Q: How does an antibody grip a largely helical surface where greasy side chains lie among acidic ones? The target is a DUF7674 domain-containing protein from Chryseobacterium, and the binder is an Fv.

Target: MEKELILNLFNRIPDFKTKFDLDDDDPLFIVFGGLGTYIEELHNSKYKIVKYNIKSATIKNDQDILNIIFNYLSEIFNNDDQEIHNLINVSVWEVIPTLKHGYVIAKDFMSDLMYSEFLKNYPYENHKNDWDNENYYSEEELRRIFEPDSADL

Starting design: VH: QVQLEQSGAEVKKPGSSVKVSCKASGPTATRYAISWVRQAPGQGLEWMGRINLSNGRTNYAQKFQGRVTFTADKSTATSYMELRSLKSEDTAVYYCARSIPRYYSPSMAVWGLGTTVTVSS VL: DIVMTQSPLSLPVIPGEPASISCRSSQSLYLPLFGNFLDWYLQKPGQSPQLLIYLGSYRFSGVPDRFSGSGSGTDFTLTISRVEAEDVGVYYCLQYLQSPSRTFGGGTKLEIK

The predicted pose of the binder on its target:
């Protein structure tokens, strides 16, 4: 089961294994932690983040890769396996509130089921100012994040 | 390559405070925590707590709650550990440690060289 | 409140022979899909600690294959298949399941006879 999840992930995202120097026999927890980090890098590429006076690397097709990642997560999330849900929350979702545009990424790329559960574990109100004193989101983005019906992106 | 550079040795009187720095160099993922671990002479390792560099949140071991404060400066990638109301039993080597990006593992893969703090009257 | 108990406290060995160090936790360190939240560290004389084994059985990068971790739940073993002179030092296990706290074992001093 765990090996099947890892091999499926490597097949969907061919550069992922090499980019993060992962092996087929690495623990699932570590491999999924790599997904969390990749989401951060893709977010930083997409939004051209500058942090500590260092510009983020540009990743070609960053939005397409984000779609592939979240489609994979949606497929395994739909199995309604509490252990899978817990793994995703701890290894992947915990990164998202730390990103400047993380809640927009969550709203835009998660399925409605994933997004609903994500908000239960990482309520916007608890994380909106984690590292600074300024609001990261525009009024439009805030309306999008909390819109009740998000069936289409 | 990640390296952790710690401030130099300190000699302190009982009742005073000490502040030890730990500067990270090299690539840094923003979600990593810096852990602080101490070792009294001839004794084992004792985990003191951690600070998350991405959001500044701290967790302290219960033994040190109320006496220790961790802070961080994001712009310099430097973490600080301040221990107050020093006693002779606080004489120890104080290490900072963190994980590395390769596996994004929470294990303490990179350690500073340690900072000797001596509390004597 | 997880208590970590190591044995033995001191382990004299002859170079070339195997060594085993035991670590026991007061409650299970295993979570499904995560594994066992237990690390092994070595502190050589005069040096900082270094990571040997993470998640109970995974060798950290650059650690010789003579080091292996085994066990699950509450009982863990670090094995050195052939002890070398550079392996002397104090070995510590560490639990990191109990968030936010981490707890070291008391240490096992490995020394050459």
């Amino acid at each position: 089961m765990e090996k099947e999840l890892i091999l499926n992930l490597f097949n969907r995202i061919p550069d992922f294994k090499t980019k993060f120097d992962l092996d087929d026999d690495d623990p699932l927890f570590i491999v999924f932690g790599g997904l969390g980090t990749y989401i951060e890098e893709l977010h930083n590429s997409k939004y051209k983040i500058v942090k500590y006076n260092i510009k983020s690397a540009t990743i070609k097709n960053d939005q397409d890769i984000l779609n592939i990642i979240f489609n994979y997560l949606s497929e395994i999330f739909n199995n309604d396996d509490q252990e899978i849900h817990n793994l995703i929350n701890v290894s992947v979702w915990e990164v998202i509130p730390t990103l400047k545009h993380g809640y927009v990424i969550a709203k835009d790329f998660m399925s409605d089921l994933m997004y609903s559960e994500f908000l239960k574990n990482y309520p916007y109100e608890n994380h909106k100012n984690d590292w600074d004193n300024e609001n990261y989101y525009s009024e439009e983005e805030l309306r999008r994040i909390f819109e009740p019906d998000s069936a289409d992106l | 390559q990640v390296q952790l550079e710690q401030s130099g040795a300190e000699v302190k009187k009982p009742g005073s405070s000490v502040k030890v720095s730990c500067k990270a160099s090299g690539p840094t993922a923003t979600r990593y925590a810096i852990s602080w671990v101490r070792q009294a002479p001839g004794q084992g390792l004792e985990w003191m707590g951690r600070i998350n560099l991405s959001n500044g949140r701290t967790n302290y071991a219960q033994k040190f709650q109320g006496r220790v404060t961790f802070t961080a400066d994001k712009s310099t990638a430097t973490s600080y550990m301040e221990l107050r109301s020093l006693k002779s039993e606080d004489t120890a080597v104080y290490y900072c440690a963190r994980s590395i990006p390769r596996y994004y593992s929470p294990s303490m893969a990179v350690w500073g060289l340690g900072t000797t703090v001596t509390v004597s009257s | 409140d997880i208590v970590m108990t190591q044995s033995p406290l001191s382990l004299p060995v002859i170079p070339g022979e195997p060594a085993s160090i035991s670590c026991r936790s007061s409650q299970s360190l295993y979570l499904p899909l995560f594994g066992n939240f237990l690390d092994w560290y070595l502190q050589k004389p005069g040096q900082s600690p270094q990571l040997l084994i993470y998640l109970g059985s995974y060798r950290f990068s650059g650690v010789p294959d003579r080091f292996s971790g085994s066990g699950s739940g509450t009982d863990f073993t670090l094995t050195i298949s052939r002890v070398e002179a550079e392996d002397v030092g104090v070995y510590y296990c560490l639990q990191y399941l109990q968030s936010p706290s981490r707890t070291f074992g008391g240490g096992t001093k490995l020394e050459i006879k």

A: It has to cover nonpolar surface without stranding polar groups away from water. All structures and outcomes here are computed, not measured by experiment. Numbering is sequential along each chain; binder residues carry VH or VL, and the rest are the target's.

Q: VH Y103 in CDR-H3 rests on I30, and VL Y58 in CDR-L2 on P27. Would VH Y103I + VL Y58N hurt the binder's grip?

A: Yes, predicted binding weakens, so the starting design remains the incumbent, the best so far. The candidate has no reliable pose, but losing aromatic rings plausibly uncovers nonpolar surface.

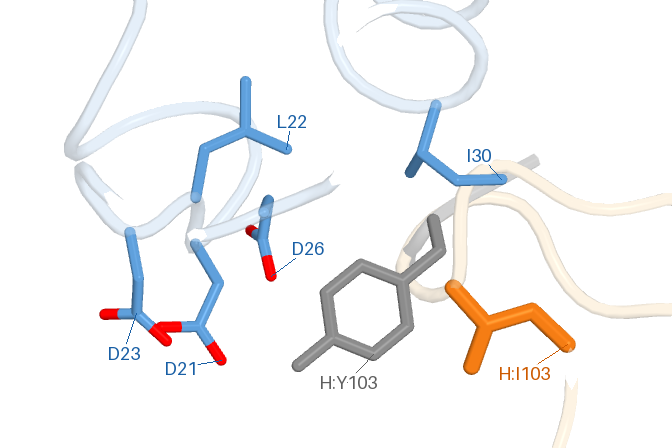
VH Y103I near L22, D26 and I30, with the old side chain gray, the new one orange and target residues blue. Each close-up shows one of several predicted models, with close polar atoms joined by dashes; the text goes by what most predictions agree on, which may be fewer bonds.

Q: VH S54 in CDR-H2 grazes T98 and W131, while VL L33 in CDR-L1 nestles among E2, L28, E83, I84 and L87. Tighter or looser after VH S54N + VL L33V?

A: Looser, by prediction, with the placement uncertain. Valine may be too short for leucine's niche, though neither substitution is tested alone.

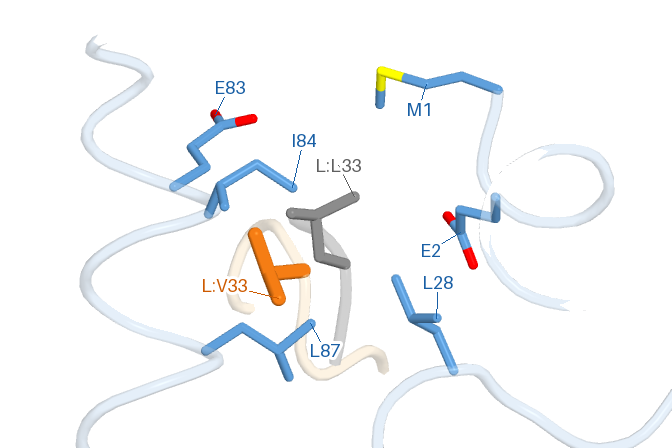
VL L33V overlaid on the earlier pose, among L28, I84 and L87.

Q: VH R31 in CDR-H1 hydrogen-bonds to the G33 backbone and touches V95; VH N55 in CDR-H2 meets D130. Does VH R31H + VH N55K make the binder stickier?

A: No, it is modelled as less sticky, with no dependable geometry. Histidine may lack the reach for arginine's hydrogen bond.

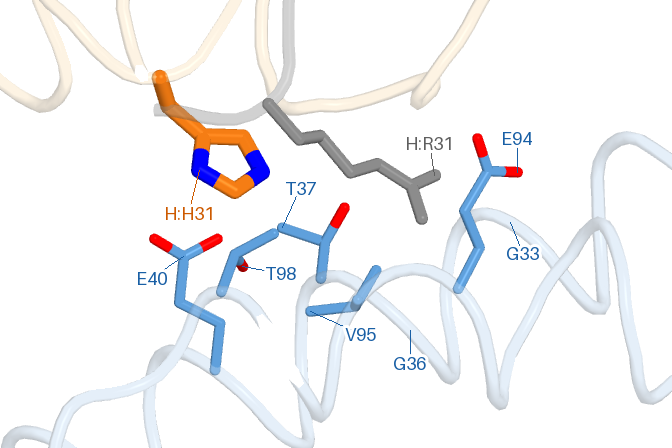
VH R31H near G33, T37 and V95.

Q: VH T30 in CDR-H1 hydrogen-bonds to E40 and touches K51; VL F34 in CDR-L1 lies against F29, N86, L87 and V90. Tell me whether VH T30P + VH S54Y + VL L33I + VL F34L gains or loses affinity.

A: It loses predicted affinity, and its contacts are unresolved. Proline removes a hydrogen-bonding hydroxyl, and the reshaped CDR-L1 may fit less snugly.

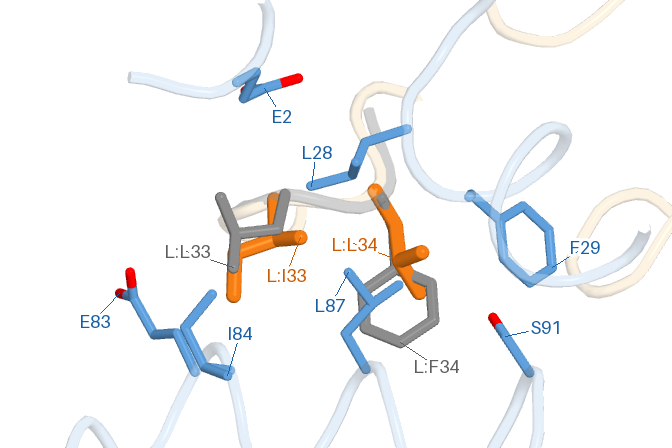
VL L33I + VL F34L overlaid on the earlier pose, beside L28, F29 and L87.

Q: VH L53 in CDR-H2 skims W131, and VH R102 in CDR-H3 touches D21. Is it true that VH R31K + VH L53P + VH R102E + VL L33F would leave binding unaffected?

A: No, binding is expected to drop. No clear pose emerges, but repulsion between the new glutamate and D21 is one possible cause.

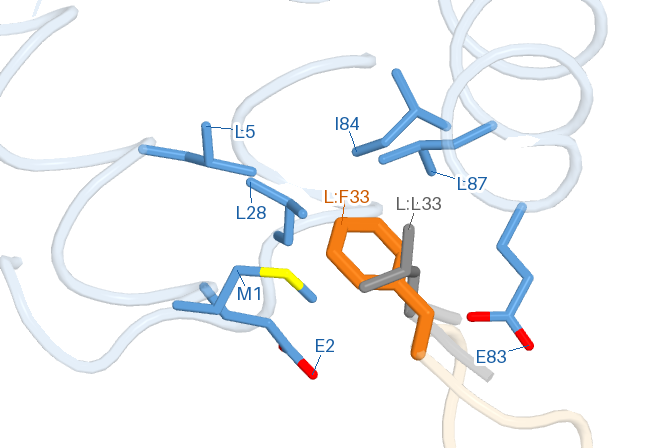
VL L33F overlaid on the earlier pose, among E2, L28 and I84.

Q: VH G56 in CDR-H2 only brushes W131, whereas VL F34 covers the patch around F29 and V90. Would VH G56L + VL F34M hurt the grip?

A: No, the predicted grip improves, and this becomes the incumbent. VL M34 contacts F29 and V90, while VH L56 finds no lasting partner. Flexible methionine may settle more comfortably, but the contacts don't explain the gain.

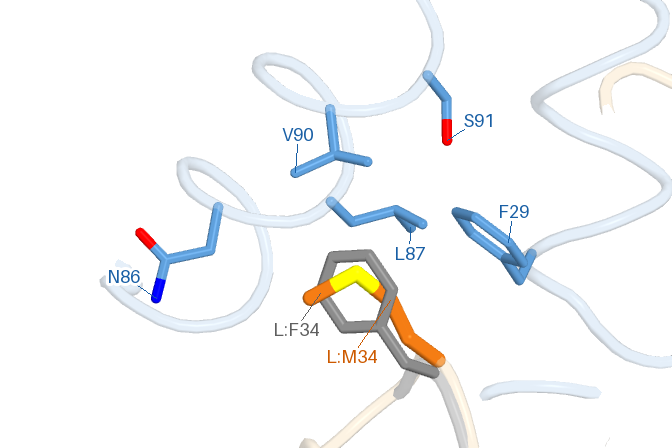
VL F34M beside F29, L87 and V90.

Q: In this incumbent, VH R31 hydrogen-bonds to T37 and touches E40 and V95, and neighbouring VH Y32 has no stable contact. VH Y103 and VL Y58 still meet I30 and P27, respectively. Tighter or looser after VH R31K + VH Y32R + VH Y103R + VL Y58P?

A: Much looser, in the prediction. The arrangement is uncertain, but trading tyrosines for charges and a proline probably sacrifices nonpolar packing.

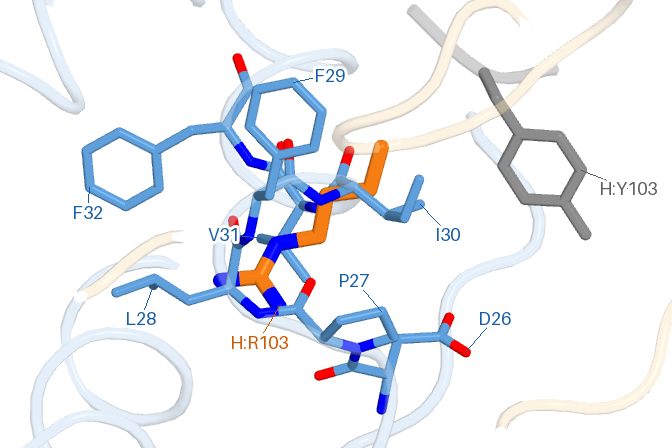
VH Y103R overlaid on the earlier pose, near D26, P27 and I30.

Q: VH R102 now forms salt bridges with D21 and D26. Further along CDR-H3, VH Y104 touches G33 and hydrogen-bonds to E94, and VH S105 grazes I30. Does VH R102G + VH Y104H + VH S105R + VL L33R make it stickier?

A: No, far less sticky as modelled, with no trustworthy pose. Glycine cannot keep those salt bridges, and arginine may suit the partly greasy niche of VL L33 poorly.

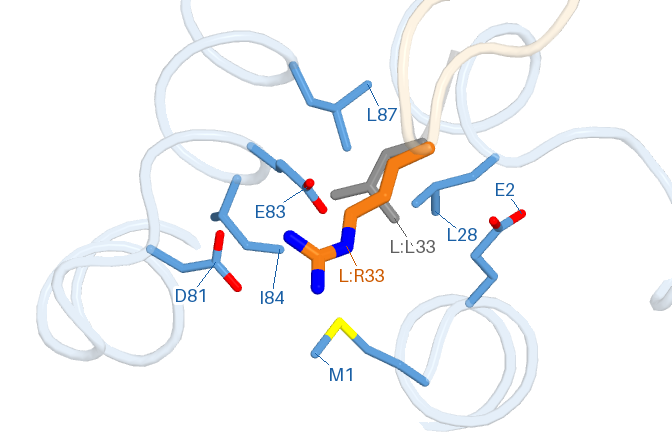
VL L33R overlaid on the earlier pose, among L28, E83 and L87.

Q: VL P32 in CDR-L1 leans on E83, and VH R31 has its bond to T37. Tell me whether VH R31N + VL P32A gains or loses affinity.

A: Computed affinity falls sharply. The contacts cannot be assigned, but asparagine may fall short of T37, and alanine may loosen a loop that proline stiffens.

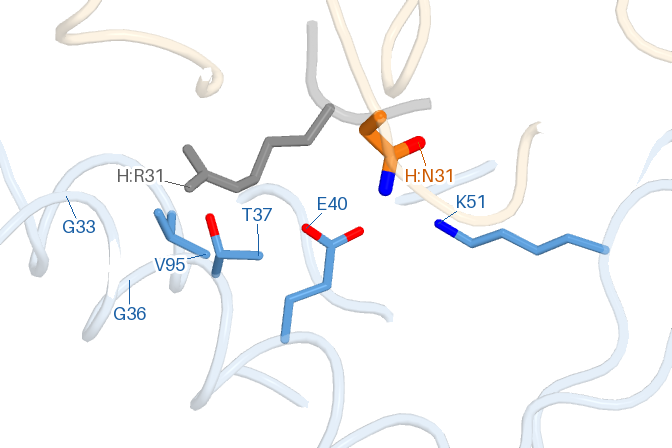
VH R31N overlaid on the earlier pose, near T37, E40 and V95.

Q: VH T30 now just skims E40 and K51. VL L55 in CDR-L2 covers P27, F29 and I30, sharing I30 with VH Y103 and F29 with VL M34. Would VH T30Y + VH Y103W + VL M34W + VL L55F leave binding unaffected?

A: No, predicted binding drops steeply, and no pose is convincing. Several larger rings may crowd the surface around F29 and I30, though none can be blamed individually.

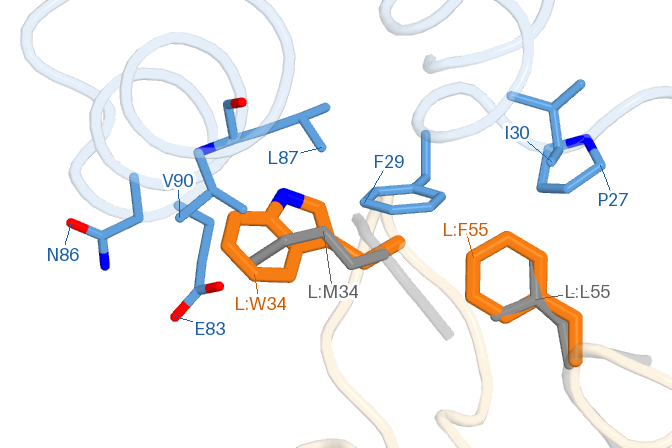
VL M34W + VL L55F around P27, F29, I30 and V90.

Q: Within CDR-H3, VH P101 brushes T37 and VH P106 has no persistent contact; VH Y103 meets I30, and VH Y104 meets G33 and E94. Would VH P101T + VH Y103W + VH Y104R + VH P106I hurt the grip?

A: No, the predicted grip improves greatly, making this the incumbent. VH W103 spreads over F20, L22, I30, G33 and G34 and hydrogen-bonds to the I30 backbone. VH R104 lies along F29, I30 and G33, hydrogen-bonding to S91 and the backbones of F29 and V90. VH T101 touches I30, and VH I106 touches F29.

The pose shifts as well. VH R102 gains a salt bridge with E41 and VL Y54 reaches P27, while VH R31 leaves V95, and VH N55 and VH R57 leave D130. The target's glycines probably make room for large side chains to reach its backbone, and removing prolines may let the loop adapt. Credit belongs to the substitutions as a set.

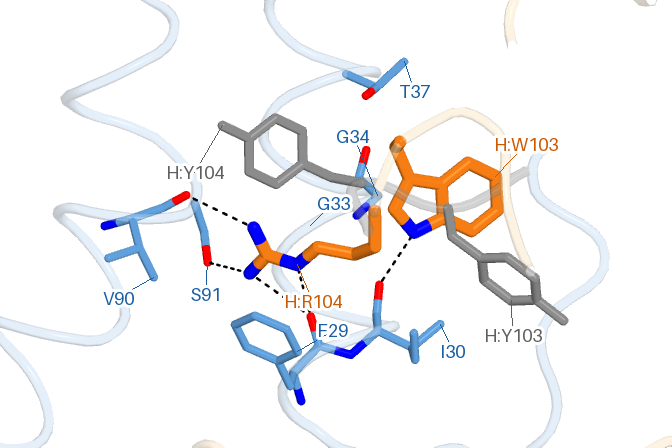
VH Y103W + VH Y104R against F29, I30, G33, G34, V90 and S91.

Q: With those CDR-H3 contacts in place, VL L33 still occupies its niche and VL L55 still covers P27, F29 and I30. Tighter or looser after VH W103L + VH R104N + VL L33T + VL L55V?

A: Far looser, by prediction. The geometry is unsettled, but smaller side chains would likely surrender both packing and backbone hydrogen bonds.

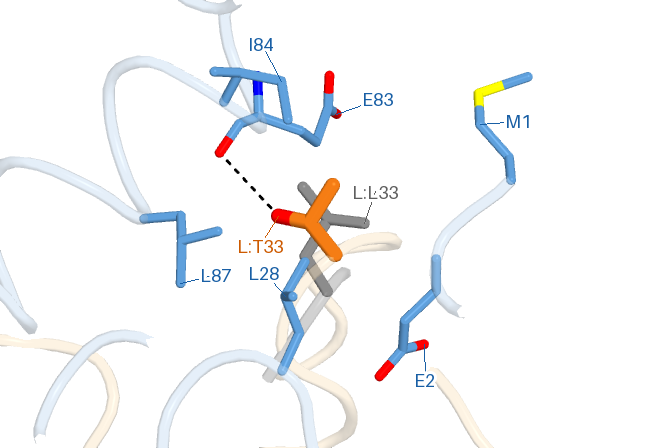
VL L33T among L28, I84 and L87.

Q: VH R104 bonds to F29, V90 and S91, and VL P32 rests on E83. Does VH R104I + VL P32R make the binder stickier?

A: No, it is computed to be much less sticky. VH I104 still touches F29, I30 and G33 but makes no hydrogen bonds. VH I106 loses F29, and VL L55 loses F29 and I30. VL R32 keeps E83 and adds a salt bridge to D81, and VH W103 gains T37, yet these apparently cannot compensate.

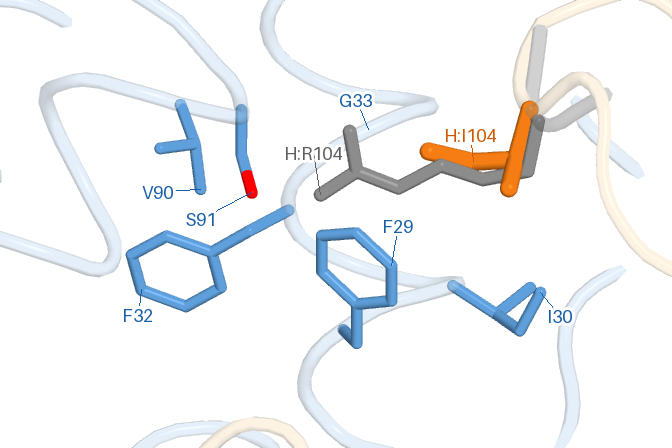
VH R104I near F29, G33, V90 and S91.

Q: VH R104 and VL L55 both lie against F29 and I30. Tell me whether VH R104V + VL L55V gains or loses affinity.

A: It loses a great deal of predicted affinity. VH V104 keeps F29 and I30 without hydrogen bonds, and VL V55 keeps P27 and F29 but not I30. VH T101 also loses I30, and VL M34 loses N86. This again suggests that a greasy side chain cannot replace arginine's polar tip, although the VL substitution may contribute.

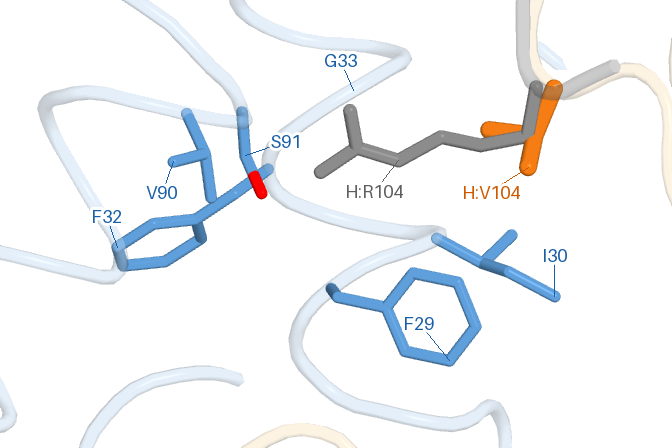
VH R104V near F29, I30, V90 and S91.

Q: VL F37 in CDR-L1 joins VL L55 on F29, while VL P32 and VL L33 both touch E83. Is it true that VL P32E + VL L33I + VL F37H + VL L55K would leave binding unaffected?

A: No, binding is expected to fall heavily, and the candidate cannot be placed with confidence. Glutamate may repel E83, while histidine and lysine are probably poor covers for F29.

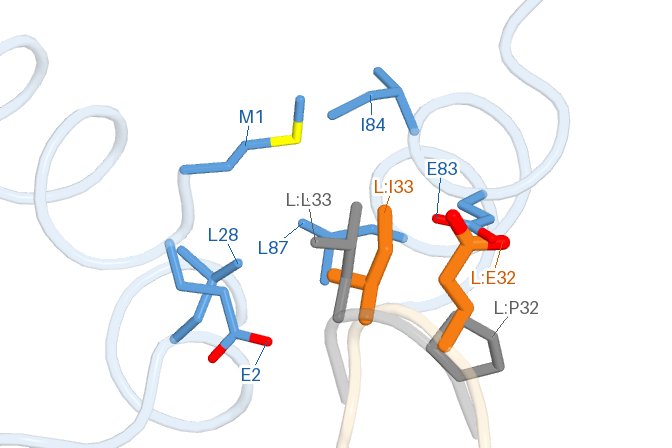
VL P32E + VL L33I overlaid on the earlier pose, near E2, E83 and I84.

Q: Which design comes out best overall?

A: The one carrying VH G56L + VH P101T + VH Y103W + VH Y104R + VH P106I + VL F34M. It is predicted to bind far better than the start, with a confidently modelled interface.

Final design: VH: QVQLEQSGAEVKKPGSSVKVSCKASGPTATRYAISWVRQAPGQGLEWMGRINLSNLRTNYAQKFQGRVTFTADKSTATSYMELRSLKSEDTAVYYCARSITRWRSISMAVWGLGTTVTVSS VL: DIVMTQSPLSLPVIPGEPASISCRSSQSLYLPLMGNFLDWYLQKPGQSPQLLIYLGSYRFSGVPDRFSGSGSGTDFTLTISRVEAEDVGVYYCLQYLQSPSRTFGGGTKLEIK

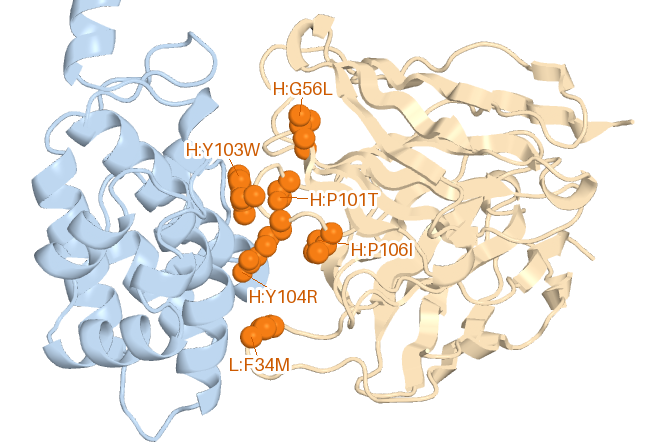
The whole final complex, with the target pale blue, the binder pale orange and side chains that differ from the start as orange spheres.

Q: What does this target want from a binder?

A: The predictions favor nonpolar cover around F29 and I30, combined with hydrogen bonds to the target's backbone. In CDR-H3, that means a broad aromatic donor at VH 103 and a long arginine at VH 104, supported by VH T101, VH I106 and the salt bridge from VH R102 to E41. Context matters, since tryptophan at VH 103 also appears in a much weaker candidate.

On VL, they favor proline at 32, leucine at 33 and 55, flexible methionine at 34, and aromatic rings at 37, 54 and 58 over F29 or P27. They disfavor shortening VH R104, replacing VL L33, and adding charge or several bulky rings where VL covers nonpolar surface. Every candidate combines substitutions, so these preferences at single positions remain inferences.